# Fitting a nanobody to a DUF7674 protein

The nanobody covers a surface of helices and loops on a DUF7674 domain-containing protein from Cytophagales, where hydrophobic side chains lie among charged ones. All structures and outcomes here are computed, so experiments might show something different.

Target sequence: MNFIIVKPQLSKEELIELIIKEFPPTKEDILDEIYEGLIHLQVGVLADYTNQCIQKSRFDEVSRIFQFFDAVIDKVDSETDNAFYVSFLEHIDMDDGSNKQNEAIKLLPKKYLEAYKGLRNFS

Starting nanobody: QVQLVESGGGLVQPGGSLRLSCAASGSISSLSEMGWYRQAPGEQRESVASMLLGYILVYADSVKGRFTISRDNAKNTVALQMNSLKPEDTAVYYCHAQRKTPDERISYWGQGTQVTVSS

Predicted starting complex, target first:
């Protein structure tokens, strides 16, 4: 059976509300007035939170963050999609060889590994 | 294997309400998405509402504020409350579930239930 599926879209505002609800420690930074309307900065707060969780060995939370990312990435507009790659994924430190970072990269769904390595391997 | 059983379709006047229900059975523990699609005659099937990871709610723009997807306490059932129905909501509504693995996405579909909004 071949058919075309038109998927729902999450607005930037709806996405930000979801992030704050599911990851409350991000709320103060995401809602900073300087970040208003700047999706790259807002999504970058989630990357900062992810890095903090890795350093504190909160790997259940890291897994929840990656599952959230994987669930919403196909539902957002193109600007937000790009922000999730260049302001979220690219900004997560999982490549220095430490035990914590090696554990974290195992939690990233395999389909994002090539993109992650490409984003980090620019230098 | 996952089986999806819809119920609750029917005929209703404009402005009316209907509640659709979808029960999932089988290997359901790893489903990443459950939700509703619809297809009107001569049109493409479109997403109406989805529940991702059991808690993220996504709606088509055309139904926001009128339709509500929810989960039964049994956790294996999703419902679609459709309020303020319009003739353009007339369609066959399909329950949909998706399993995501690292390598593939697998969709499961119900047989559909007709919703007709007409005076």
């Amino acid at each position: 059976m071949n058919f075309i599926i038109v998927k729902p879209q999450l607005s930037k505002e709806e996405l930000i509300e979801l992030i704050i609800k599911e990851f409350p420690p991000t709320k103060e930074d995401i809602l900073d007035e300087i970040y208003e309307g700047l999706i790259h900065l807002q999504v970058g707060v989630l990357a900062d939170y992810t890095n903090q969780c890795i350093q504190k060995s909160r790997f259940d939370e890291v897994s929840r963050i990656f599952q959230f990312f994987d669930a919403v990435i196909d539902k957002v507009d193109s600007e937000t999609d790009n922000a999730f790659y260049v302001s979220f994924l690219e900004h997560i430190d999982m490549d220095d060889g430490s035990n914590k970072q090696n554990e974290a990269i195992k939690l990233l769904p395999k389909k994002y590994l090539e993109a992650y390595k490409g984003l980090r391997n620019f230098s | 294997q996952v089986q999806l059983v819809e119920s609750g379709g029917g005929l209703v006047q404009p402005g009316g309400s209907l509640r659709l229900s979808c029960a999932a059975s089988g290997s359901i523990s790893s489903l990443s998405e459950m939700g509703w699609y619809r297809q009107a005659p001569g049109e493409q099937r479109e997403s109406v509402a989805s529940m991702l990871l059991g808690y993220i709610l996504v709606y088509a723009d055309s139904v926001k504020g009128r339709f509500t997807i929810s989960r039964d306490n049994a956790k294996n059932t999703v419902a679609l409350q459709m309020n303020s129905l319009k003739p353009e909501d007339t369609a066959v509504y399909y329950c949909h579930a998706q399993r995501k693995t690292p390598d593939e996405r697998i969709s499961y579909w119900g047989q559909g239930t007709q919703v007709t909004v007409s005076s």

Numbering runs sequentially along each chain, without an antibody scheme. Residues are the binder's unless marked as the target's. Each step edits the incumbent, the best design so far.

## CDR3 and the CDR2 patch

Step 1. Consider K100Y with P102L, both in CDR3. Do they raise, lower, or preserve binding?

Prediction: They raise it, and both carry forward. Position 100 trades a hydrogen bond to target D70's backbone for packing against target A71. Where proline made little contact, L102 rests on target P109 and forms a backbone hydrogen bond with target K110, plausibly helped by the amide hydrogen proline lacks. R105 also gains bonds to target D70. Neither edit earns sole credit.

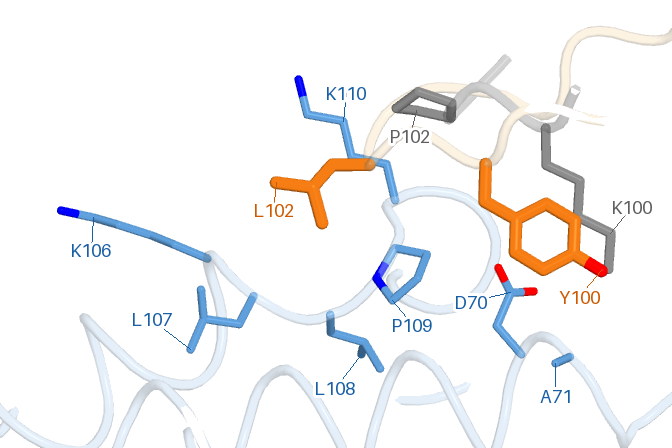
K100Y and P102L, old side chains gray and new orange, with target D70, A71, P109 and K110 in blue. The close-ups each come from a single predicted structure, whose polar contacts are dashed; the text counts only contacts that most of the models share.

Step 2. Does Y55R with Y59R, in CDR2, undermine what the incumbent does well?

Prediction: Yes, severely. Y55 lay against target E22, while Y59 only grazed target Q9. The variant cannot be placed reliably, leaving its contacts unknown.

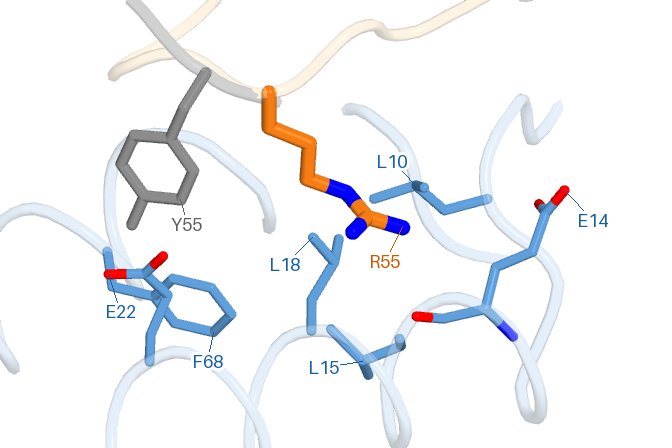
Y55R overlaid on the earlier pose, near target L18, E22 and F68.

Step 3. Would dropping L53I with Y100F from the panel mean missing a better binder?

Prediction: No, binding declines sharply. Both original residues touched target A71, and no dependable binding position emerges. Altered branching or the lost hydroxyl could be responsible.

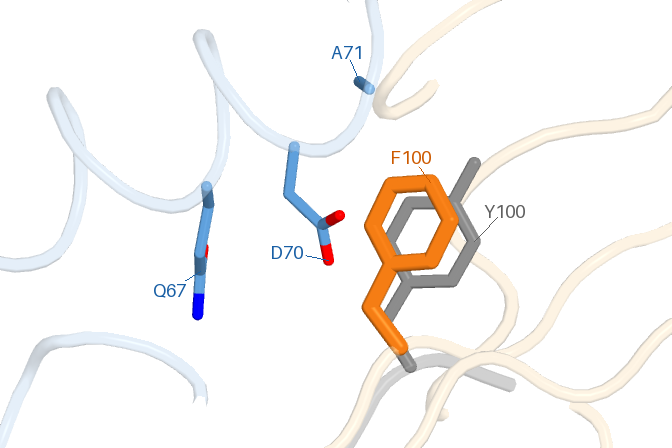
Y100F beside target Q67, D70 and A71.

Step 4. Consider V58A with Y59I. Does binding rise, fall, or hold?

Prediction: It falls steeply. V58 nestled against target Q9 and L10, with Y59 at the fringe. Alanine may be too small there, but the new arrangement is uncertain and either edit could matter.

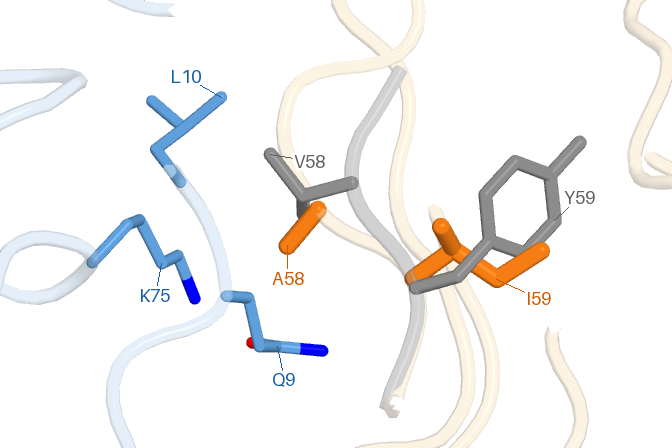
V58A and Y59I overlaid on the earlier pose, near target Q9, L10 and K75.

Step 5. Does Y59K with Y100D undermine the incumbent?

Prediction: Yes, badly. Charges replace the rings near target Q9 and A71, respectively. Lost aromatic packing is a possible cause, though there is no trustworthy complex to inspect.

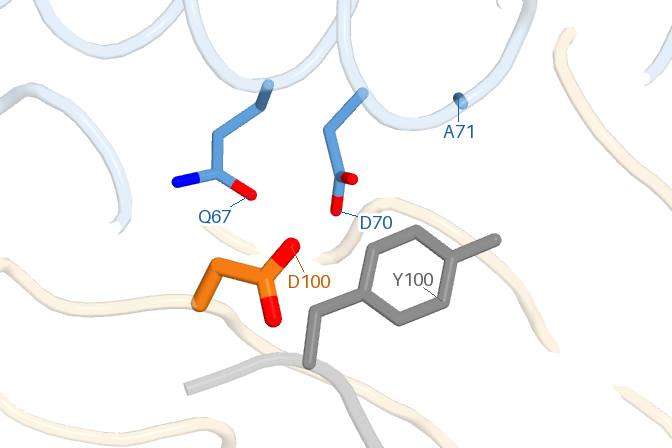
Y100D beside target Q67, D70 and A71.

Step 6. Would passing over Y55R alone mean missing a better binder?

Prediction: Yes, it binds better and joins the incumbent. Tyrosine's packing against target E22 becomes a salt bridge, apparently outweighing the like charge of nearby target R64. This implicates Y59R, alone or in combination, in step 2's loss.

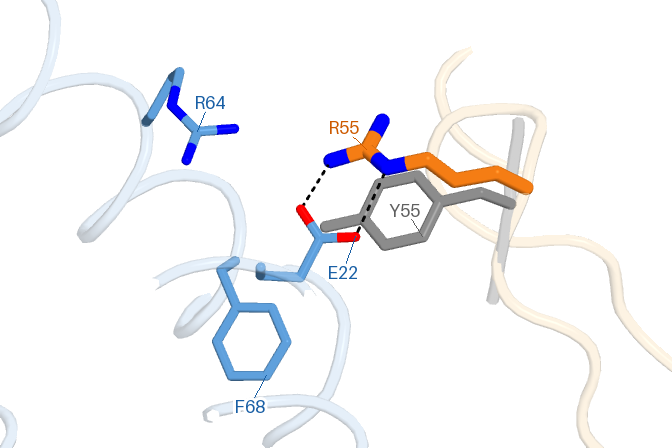
Y55R with target E22, R64 and F68.

Step 7. Consider L53N with Y59D. Do they raise, lower, or preserve binding?

Prediction: They lower it greatly. Polar asparagine seems a poor replacement for leucine against target A71's methyl group. However, the ring near target Q9 also disappears, and the new contacts are unresolved.

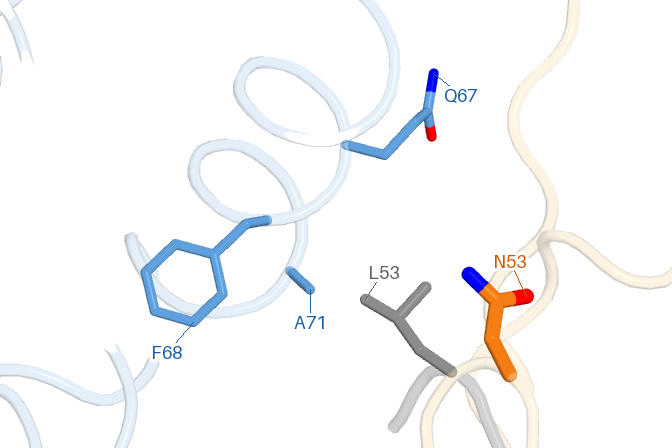
L53N with target Q67, F68 and A71.

Step 8. Does L52R with Y59F undermine the incumbent's fit?

Prediction: Yes, severely, leaving no reliable placement. L52 leaned on target A71 and K75, so arginine might crowd the site or repel that lysine. Y59F removes only a hydroxyl but cannot be cleared of blame.

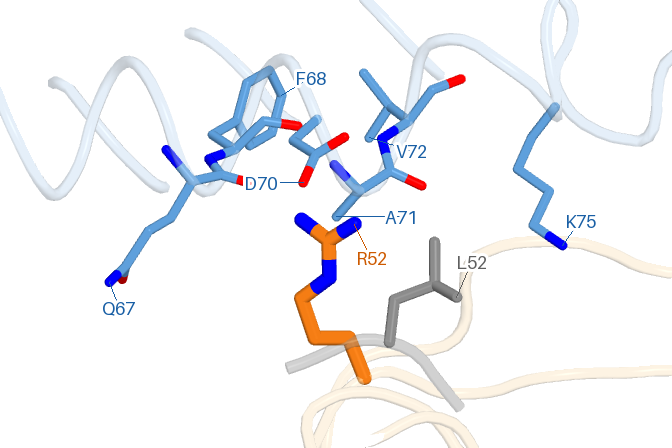
L52R overlaid on the earlier pose, near target A71 and K75.

## CDR3 and CDR1

Step 9. Would dropping Y100E with R105H mean missing a better binder?

Prediction: No, it binds about the same, and the incumbent stays. E100 exchanges packing against target A71 for a salt bridge to target K111, while approaching the acidic target D70. H105 loses arginine's bridges to target D70 and D74, but also its charge conflict with target K111. Gains and losses may cancel.

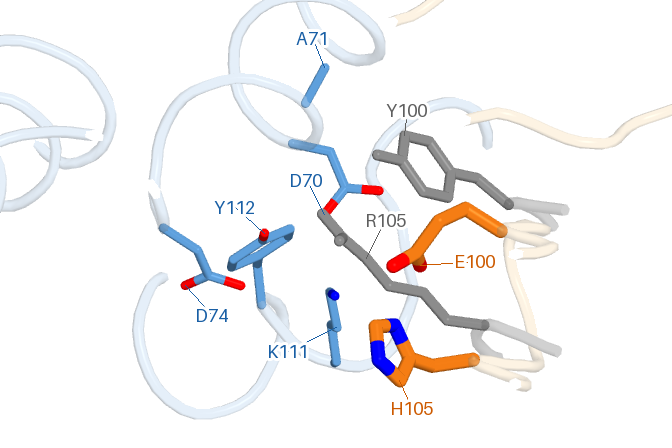
Y100E and R105H among target D70, A71, D74 and K111.

Step 10. Consider L31F in CDR1 with I106P in CDR3. Does binding rise, fall, or hold?

Prediction: It rises, and both edits stay. Neither position steadily touches the target, before or after. Elsewhere, S50 gains a hydrogen bond to target K75, and Y100 shifts from target A71 to target Q67 and P109. The benefit may come indirectly, through loop shape.

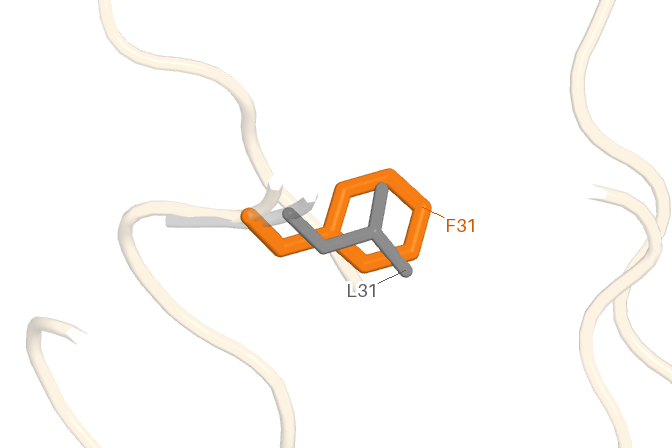
L31F, with no target residue close enough to draw.

## Contacts and their neighbours in CDR2 and CDR3

Step 11. Does I56D with Y59F undermine what the incumbent does well?

Prediction: Yes, drastically, and no convincing complex emerges. I56 sat against target L18 and F68, a hydrophobic patch where burying aspartate should be costly. The accompanying edit near target Q9 may contribute.

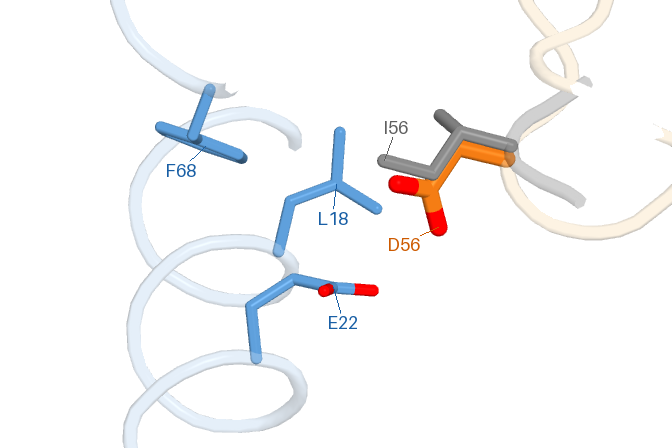
I56D overlaid on the earlier pose, near target L18, E22 and F68.

Step 12. Would leaving out L102Y with R105K mean missing a better binder?

Prediction: No, binding declines sharply. Y102 keeps leucine's contact with target L107 and its backbone bond to target K110, but loses target P109. K105 bridges to target D70 but no longer to target D74. Since step 9 tolerated losing that bridge, poorer packing at 102 is a plausible, unproven cause.

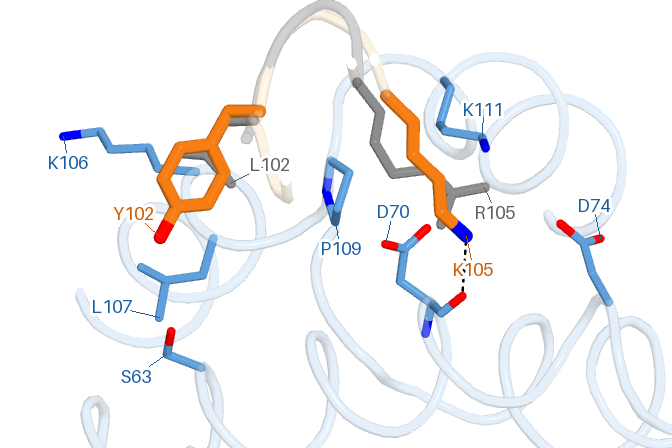
L102Y and R105K with target D70, D74, L107 and P109.

Step 13. Consider I56S with Y59N. Do they raise, lower, or preserve binding?

Prediction: They lower it greatly, leaving the bound arrangement uncertain. Small, polar serine probably cannot cover target L18 and F68 as isoleucine did, although replacing Y59 again clouds the explanation.

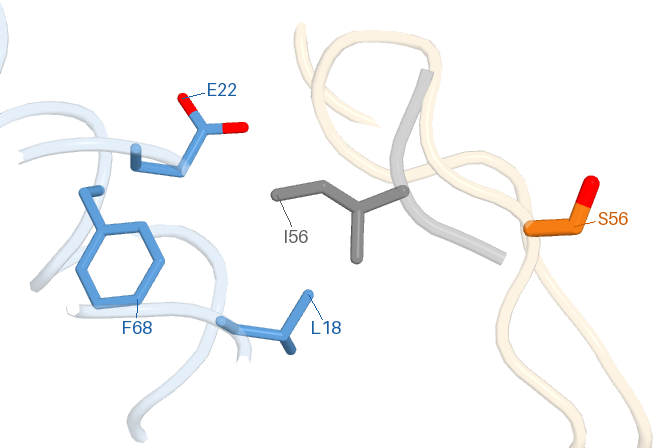
I56S overlaid on the earlier pose, near target L18, E22 and F68.

Step 14. Does S50P, in CDR2, undermine the incumbent?

Prediction: Yes, severely. Proline lacks the hydroxyl that lets serine bond to target K75, and may also distort the backbone. Without a dependable structure, these causes cannot be separated.

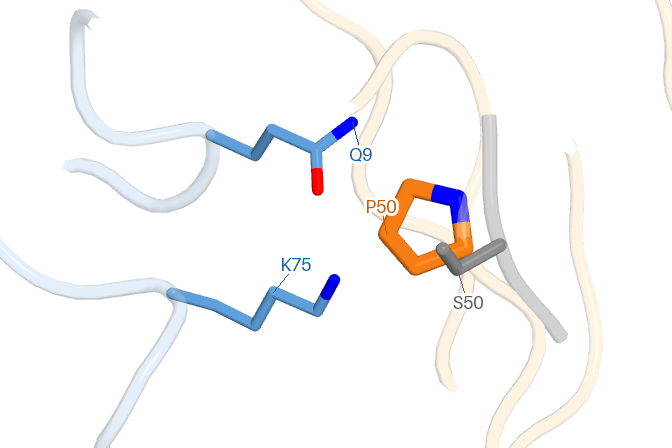
S50P overlaid on the earlier pose, near target Q9 and K75.

Step 15. Would dropping Q98A with T101S, in CDR3, mean missing a better binder?

Prediction: Yes, it binds better, and both carry forward. Position 98 still has no lasting target contact, and 101 still only brushes target P109. R105 even loses its packing and hydrogen bond with target D70. The contacts do not explain the gain.

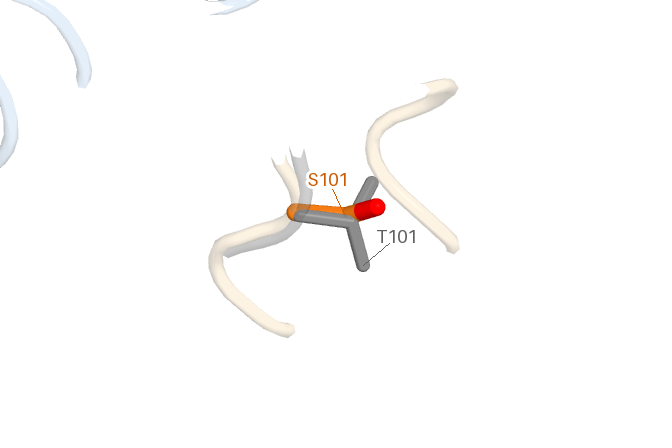
T101S, with no target residue close enough to draw.

Step 16. Consider Y100K with L102I. Does binding rise, fall, or hold?

Prediction: It falls steeply. Y100 lay against target Q67, D70 and P109 and bonded to target L107's backbone, whereas lysine merely skims target Q67. I102 touches target K110 but loses leucine's backbone bond there and its packing against target L107 and P109. R105's bridge to target D70 also goes. Together, the edits appear to loosen CDR3.

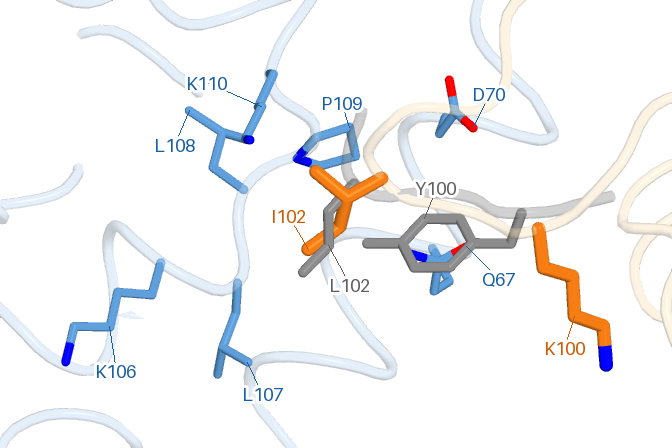
Y100K and L102I with target Q67, D70, L107, P109 and K110.

## The whole interface

The best design comes from step 15 and carries L31F, Y55R, Q98A, K100Y, T101S, P102L and I106P. It is predicted to bind far better than the start, with a confidently modelled interface.

Final nanobody: QVQLVESGGGLVQPGGSLRLSCAASGSISSFSEMGWYRQAPGEQRESVASMLLGRILVYADSVKGRFTISRDNAKNTVALQMNSLKPEDTAVYYCHAARYSLDERPSYWGQGTQVTVSS

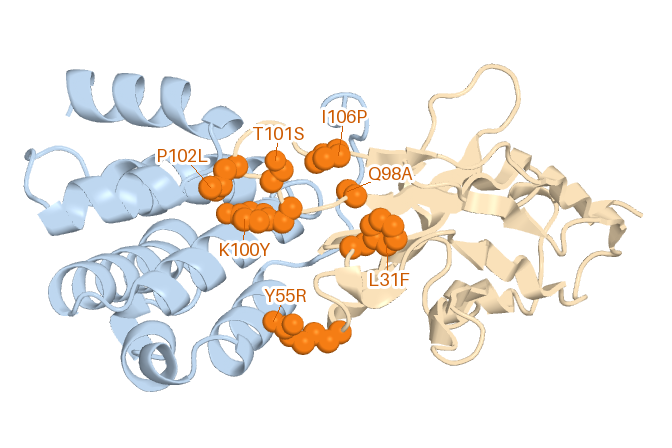
The final complex, target pale blue and binder pale orange, with side chains changed from the start as orange spheres.

In CDR2, the predictions favor hydrophobic side chains: L52 and L53 over target A71, I56 against target L18 and F68, and V58 against target Q9 and L10. Polar partners surround them, with R55 meeting target E22, K64 meeting target E14, and E33 and S50 meeting target K75.

In CDR3, they favor tyrosine at 100 and leucine at 102 around target P109, with a backbone bond to target K110. D103 pairs with that lysine and R105 with target D70, although E100 with H105 is a comparable alternative in an earlier design.

They disfavor proline at 50 and paired edits that shrink CDR2's hydrophobic residues, make them polar, or replace L102. Keeping Y59 is also prudent: despite its slight contact, every variant replacing it is predicted to bind far worse, though none changes it alone.